Mutational analysis of a minibinder against a Methylobacterium DUF3846 protein

The target was a DUF3846 domain-containing protein from an unclassified Methylobacterium. Its binding site combined an exposed strand edge, a hydrophobic patch and several polar loops.

Target sequence: MPSGHVIIIHLDNRVTVEDTIEGEPGLGQVQKAVDGYVQIVHDFDTVMLTVDLMTYMDEESVRKLKPLPAVPFSQRCICFCNEEGKVEGRPFNLVATQLWAQALMRSGRKVPLPSGGVAMDDFLVGSVALLIGDGAIKGWQS

Starting binder, 66 residues: MSFSSKKSEKIKKKYMKIIIKQLKKLAEKNGLTFKSDDGIIVWPKLSKKEAIELASSINKEIKKLK

Predicted structure:
Amino acid sequence: MPSGHVIIIHLDNRVTVEDTIEGEPGLGQVQKAVDGYVQIVHDFDTVMLTVDLMTYMDEESVRKLKPLPAVPFSQRCICFCNEEGKVEGRPFNLVATQLWAQALMRSGRKVPLPSGGVAMDDFLVGSVALLIGDGAIKGWQS
Amino acid sequence: MSFSSKKSEKIKKKYMKIIIKQLKKLAEKNGLTFKSDDGIIVWPKLSKKEAIELASSINKEIKKLK
Repeated sequence: MPSGHVIIIHLDNRVTVEDTIEGEPGLGQVQKAVDGYVQIVHDFDTVMLTVDLMTYMDEESVRKLKPLPAVPFSQRCICFCNEEGKVEGRPFNLVATQLWAQALMRSGRKVPLPSGGVAMDDFLVGSVALLIGDGAIKGWQS
Repeated sequence: MSFSSKKSEKIKKKYMKIIIKQLKKLAEKNGLTFKSDDGIIVWPKLSKKEAIELASSINKEIKKLK
């Protein structure tokens, strides 16, 4: 059984899920997904595996994830983007930016507005990768 | 001093301007008031359809920055 997953948030609002490669905490998959030098997105520490995120996934990717409870459930993650993405003019990644905004709200770094949204002063571009699962994450923690 | 840092900030401002403009258009289309000043983006909750349309609109404009 693989010990974790790599969630890839593509530019066309498509989300795919891959199992981590045994003996490697997803590094090669992350580098391929972001196509270049990786950067960890600060304070993107959790992802909520909810119906909203799963609506962007194909059936194969949904099957790789455990059924979610009726109540939203957050999971620890490490988020990677391309270090040079903005300088290289890569496309804006709306889904990844929304997920990051949610993570910032869960950590208390951003306060939700009455509308239910959040004020952001930054955003993500290019394809983005999330590592989830203890086996995939612990190699990146210090 | 880093030239990459100056270039990154300039490009970020151009992205931000485009993103805010497209969010305002989406809000107006749905009869909602959108307010975003001083480089702050207000991220609304969006349906899948709205998210796809917004991303496409933003990236069409981002492509023009070349």

Binder helix 1 lay against target K86, V87 and D121 to F123. A binder strand paired with target V118 and M120, and helix 2 covered target F92 and L94, reaching T55 and Y56. All structures and binding effects came from a computer model's assessment of the interface, not from measurement. Each trial mutated the template, meaning the best binder so far.

1. I11F and Y15Q, in helix 1, lowered predicted affinity sharply. Y15 had hydrogen-bonded to the backbone of target R90 and rested on target F123 and V125, whereas glutamine kept only the F123 contact. F11 added a contact with target G89. Losing the tyrosine's ring and reach was a plausible cause, although the mutations were not separated.

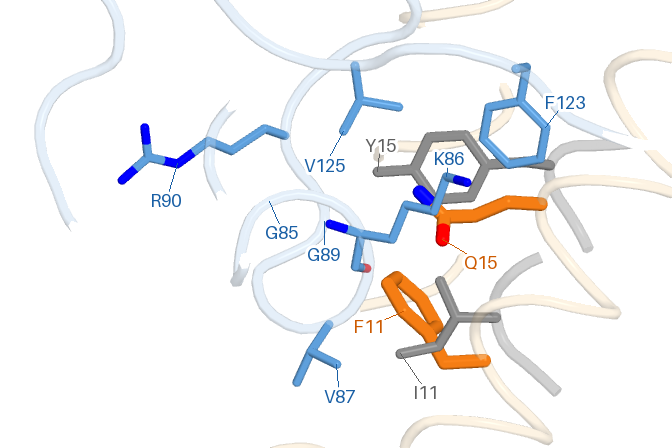
Y15Q and I11F near target K86, V87, R90 and F123, with old side chains gray, new ones orange and target residues blue. These views use one predicted model apiece and draw its polar contacts as dashes; the text goes by what most predictions agree on, which may be fewer bonds.

2. K48S, N59E and I62S, in helix 2, scored far below the template. K48 had contacted target T55 and Y56, N59 had hydrogen-bonded to the backbone of target F92, and I62 had grazed target G89 and R90. The variant could not be placed reliably, perhaps because serine lacks lysine's reach and glutamate lacks asparagine's hydrogen-bond donor.

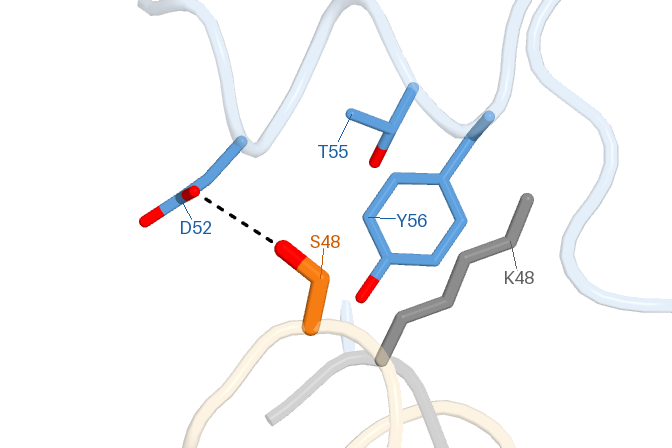
K48S beside target D52, T55 and Y56.

3. K12W in helix 1 and I41L in the strand gave a poorer predicted binder. Tryptophan kept the hydrogen bond to the backbone of target D121 but could not replace lysine's salt bridge with target D122. L41 touched target M120, yet lost the backbone hydrogen bond to it and the contact with target F123. Either polar loss may have mattered.

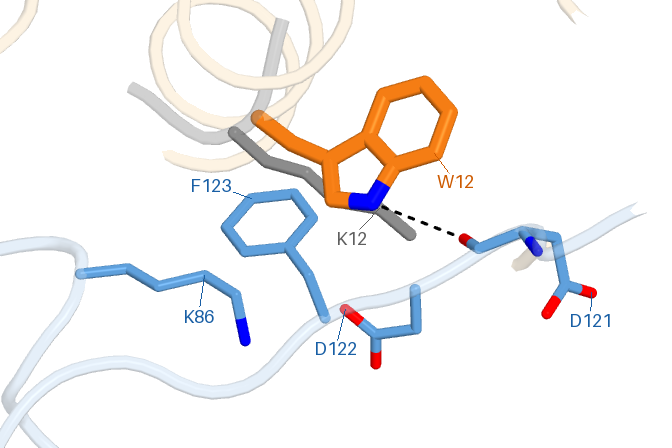
K12W among target K86, D121, D122 and F123.

4. With I11R and Y15D in helix 1 and V42A in the strand, predicted affinity fell steeply. R11 formed hydrogen bonds to the backbone of target K86 and R90, but D15 lost target R90 and V125, and A42 no longer reached target L113. Binder I41 also lost its backbone bond to target M120. The new bonds apparently could not offset thinner packing and weaker strand pairing.

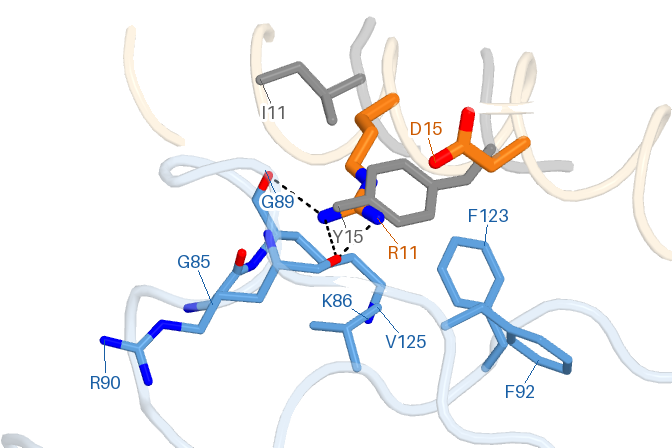
I11R and Y15D with target K86, G89, R90, F123 and V125.

5. M16F in helix 1, P44N in the loop after the strand and A55I in helix 2 were expected to hurt greatly. M16 had lain against target D121 and F123, A55 against target L94, and P44 had just brushed target Q98. Bulkier residues at binder positions 16 and 55 may have crowded the interface, but no dependable complex emerged to confirm this.

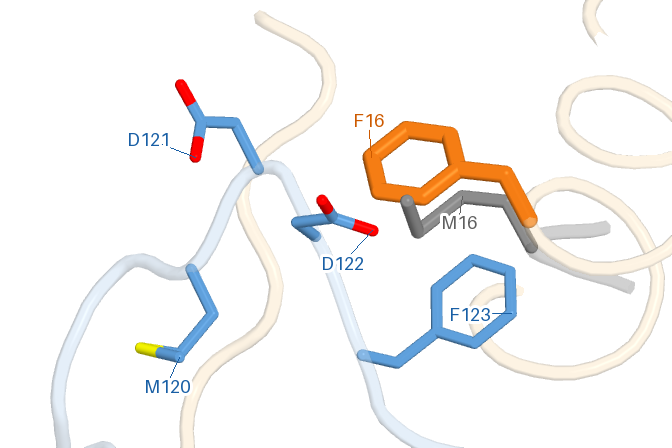
M16F next to target M120, D121, D122 and F123.

6. I11M in helix 1 and K45P in the loop after the strand raised predicted affinity, and both entered the template. M11 kept target K86 but left V87, while binder Y15 gained target K86 and binder V42 gained target A119. Position 45 had no persistent contact before or after. Flexible methionine may have let the helix settle, or proline may have stiffened the loop.

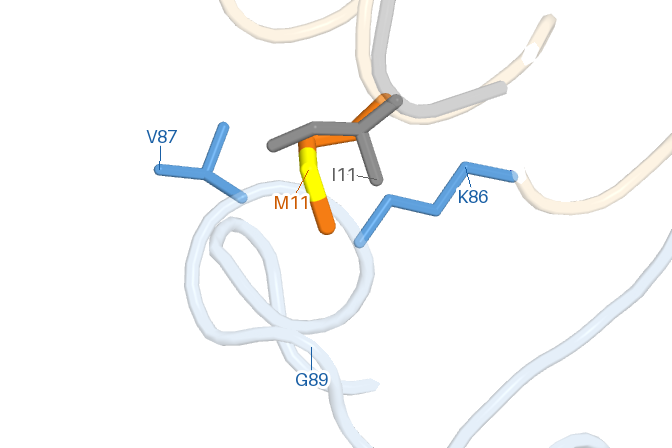
I11M beside target K86, V87 and G89.

7. K7M in helix 1, W43I in the strand and A55S in helix 2 scored below the template. The binder shifted, and position 7 moved from target V87 to K86 and F123. I43 kept its backbone pairing but exchanged target F92 for Q98, while S55 left target L94 to hydrogen-bond with target N13. Binder M11 and Y15 both lost target K86, suggesting a less favorable seating of helix 1.

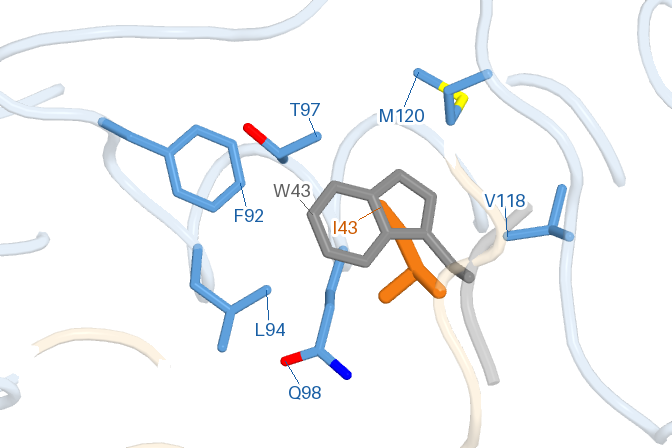
W43I among target F92, T97, Q98, V118 and M120.

8. M11V in helix 1 and L46T in the loop before helix 2 were predicted to be harmful. V11 still met target K86, while T46 lost leucine's faint contacts with target L94 and Q98. The backbone bond to target M120 passed from binder I41 to I40, and binder V42 lost target L113. This apparent slip in strand register may have explained the decline.

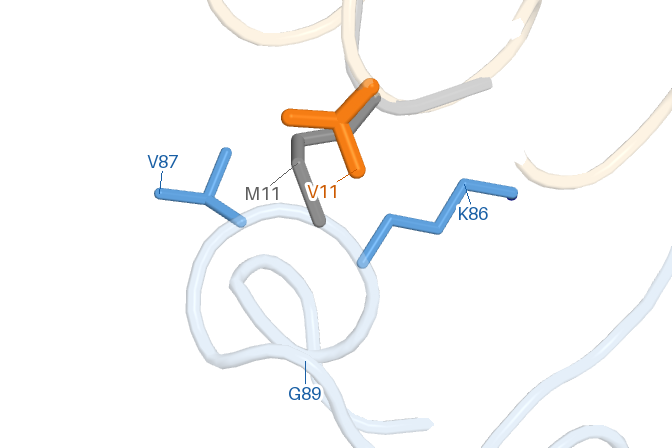
M11V near target K86, V87 and G89.

9. I40V and I41L, at the start of the strand, and N59Q in helix 2 made a much poorer predicted binder. In the template, I40 had rested on target A119, I41 had paired with target M120, and N59 had engaged target P91 and F92. Although all three changes were conservative, the binding mode became uncertain, suggesting that side-chain shape mattered at one or more of these positions.

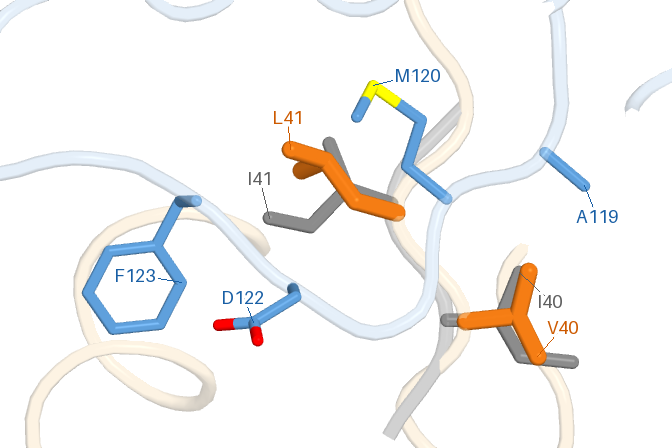
I41L and I40V alongside target A119, M120, D122 and F123.

10. L46T in the loop, with L54I and N59L in helix 2, caused a large fall in predicted affinity. L54 had packed against target L94, which L46 only grazed. No reliable arrangement was found for the variant. Leucine's side chain cannot reproduce the hydrogen bond from N59 to target F92, and β-branched isoleucine suits helices less well, so either could have contributed.

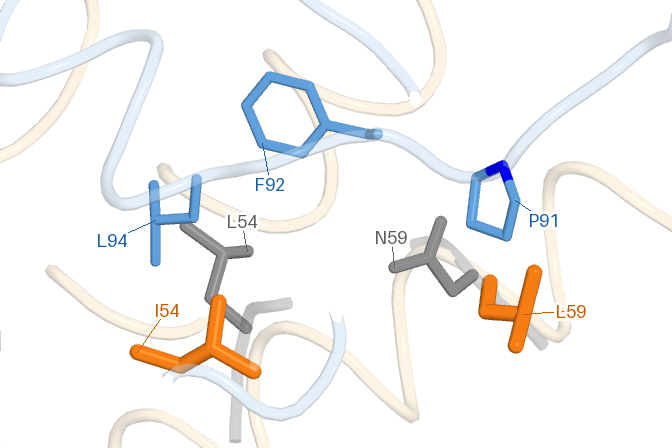
N59L and L54I with target P91, F92 and L94.

11. W43M in the strand, P44L just after it and A55S in helix 2 gave a better predicted binder, which became the template. M43 kept the backbone bond to target V118 and traded target F92 for Q98. The backbone of L44 hydrogen-bonded to target Q98, possibly helped by removal of proline's ring, and S55 stayed on target L94. Tryptophan was thus dispensable, but I43 had made the same contacts as M43 in trial 7, so these alone did not explain the gain.

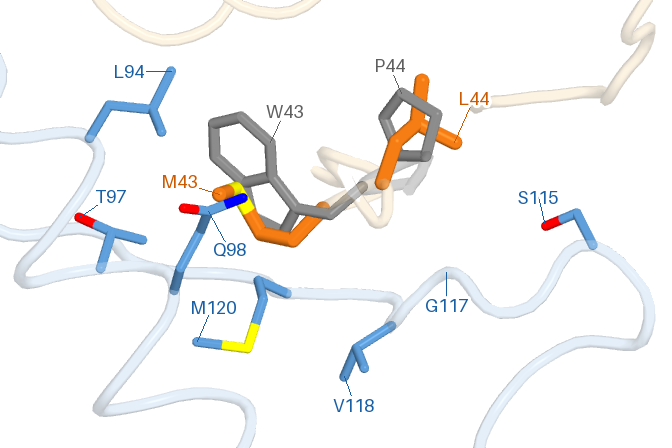
W43M and P44L near target T97, Q98, V118 and M120.

12. I19D in helix 1, with K48N and N59D in helix 2, was predicted to be very harmful. I19 had sat against the rings of target F92 and F123, where burying a carboxylate would probably be costly. The other mutations shortened the side chain facing target T55 and Y56 and removed the amide bonded to target F92. The variant's position on the target remained unresolved.

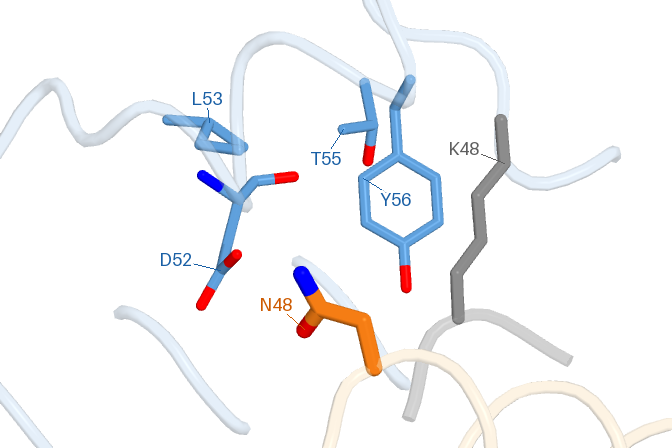
K48N, with the variant laid onto the template's pose, near target D52, T55 and Y56.

13. K48Q and I62S, both in helix 2, scored far below the template. Q48 retained the hydrogen bond to the backbone of target T55 and the contact with target Y56, losing only its packing against T55. S62 gave up marginal contacts with target G89 and R90. These small changes did not explain so large a drop. Lysine's charge, or isoleucine's support of the binder fold, may have mattered.

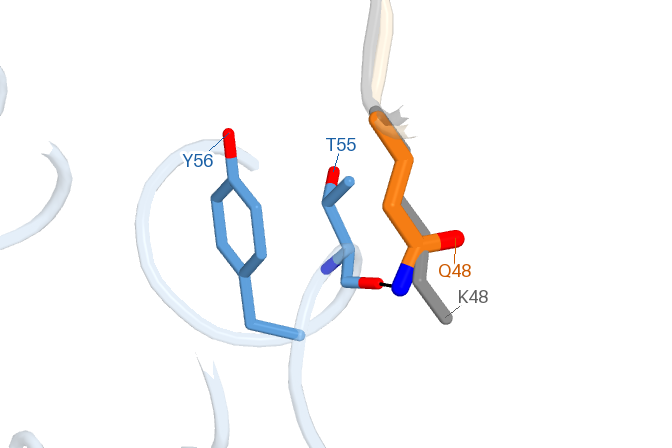
K48Q beside target T55 and Y56.

14. With N59Q in helix 2 and K66R at the C-terminus, predicted affinity fell. Q59 still touched target P91 but lost both packing and hydrogen bonding with target F92, bonding instead to the backbone of target L11. R66 lost lysine's contact with target G89. Glutamine's extra methylene may have carried the amide past its better partner.

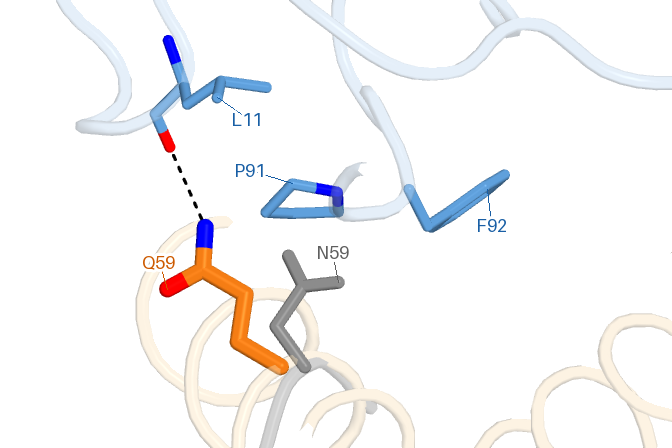
N59Q with target L11, P91 and F92.

15. S8E in helix 1, V42D in the strand and A51T in helix 2 were expected to help, and all were carried forward. E8 lay against target K86 and V87, where serine had only skimmed V87. D42 kept target L113 and added a hydrogen bond to target S115. T51 replaced alanine's faint contacts with packing on target L94 and a hydrogen bond to target Q98. Binder M43 exchanged target M120 for L94, binder L44 lost its bond to target Q98, and binder K12 lost target K86. The added packing and polar pairings presumably outweighed these losses.

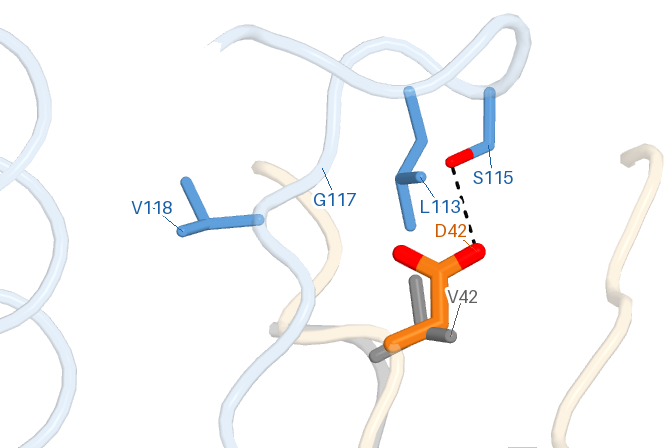
V42D among target L113, S115, G117 and V118.

16. M16L in helix 1, T33E in a loop and I62V in helix 2 were predicted to be harmless but brought no clear gain, so the template stayed. L16 kept target F123 and lost D121, while binder I41 gained packing against target M120. E33 remained barely within reach of target S115, as did V62 of target G89 to P91. Keeping positions 16 and 62 hydrophobic may have been sufficient.

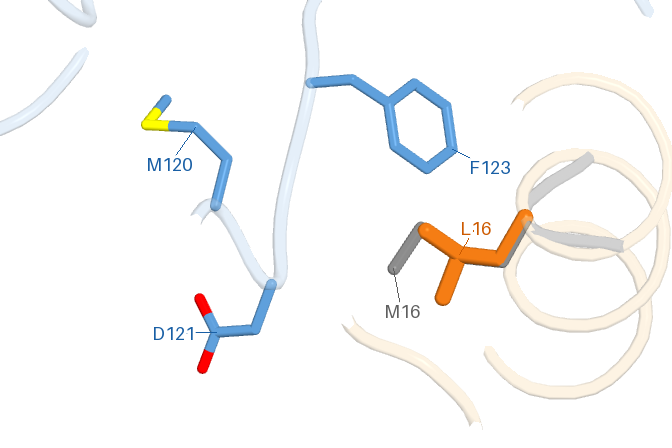
M16L next to target M120, D121 and F123.

The best design came from trial 15 and was a far better predicted binder than the start. It carried S8E, I11M, V42D, W43M, P44L, K45P, A51T and A55S.

Final sequence: MSFSSKKEEKMKKKYMKIIIKQLKKLAEKNGLTFKSDDGIIDMLPLSKKETIELSSSINKEIKKLK

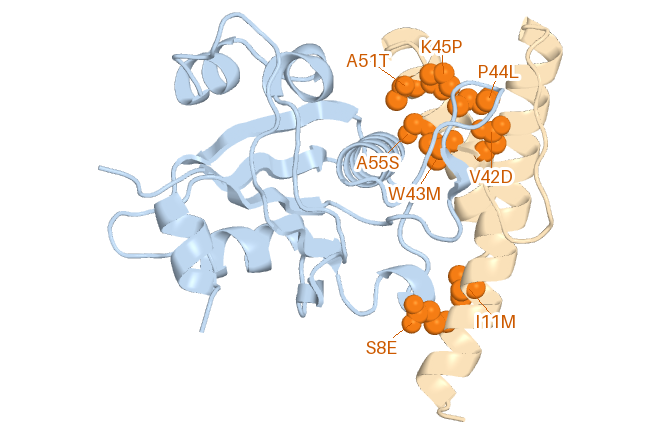
The final complex, with the target pale blue, the binder pale orange and side chains that differ from the start as orange spheres.

Because mutations always came in groups, preferences at single positions remained inferences. The predictions favored a binder strand held in register, with I41 and M43 bonded to the backbone of target M120 and V118. They also favored hydrophobic cover for target F92, L94 and F123, supplied by binder Y15, I19, L54, I58 and methionine or leucine at 16. Around this patch, the preferred polar residues were binder K12 for the salt bridge with target D122, the long K48 for target T55 and Y56, and the short amide of N59 for the backbone of target F92.

Predicted gains accompanied methionine at binder positions 11 and 43, leucine and proline at 44 and 45, a small serine at 55, glutamate at 8 beside target K86, and hydrogen-bonding side chains at 42 and 51 for target S115 and Q98. The predictions argued against combinations that replaced binder K12, Y15, I41, K48 or N59, even conservatively, or that put a charge at 19, serine at 62, threonine at 46, or extra bulk at 16 and 55.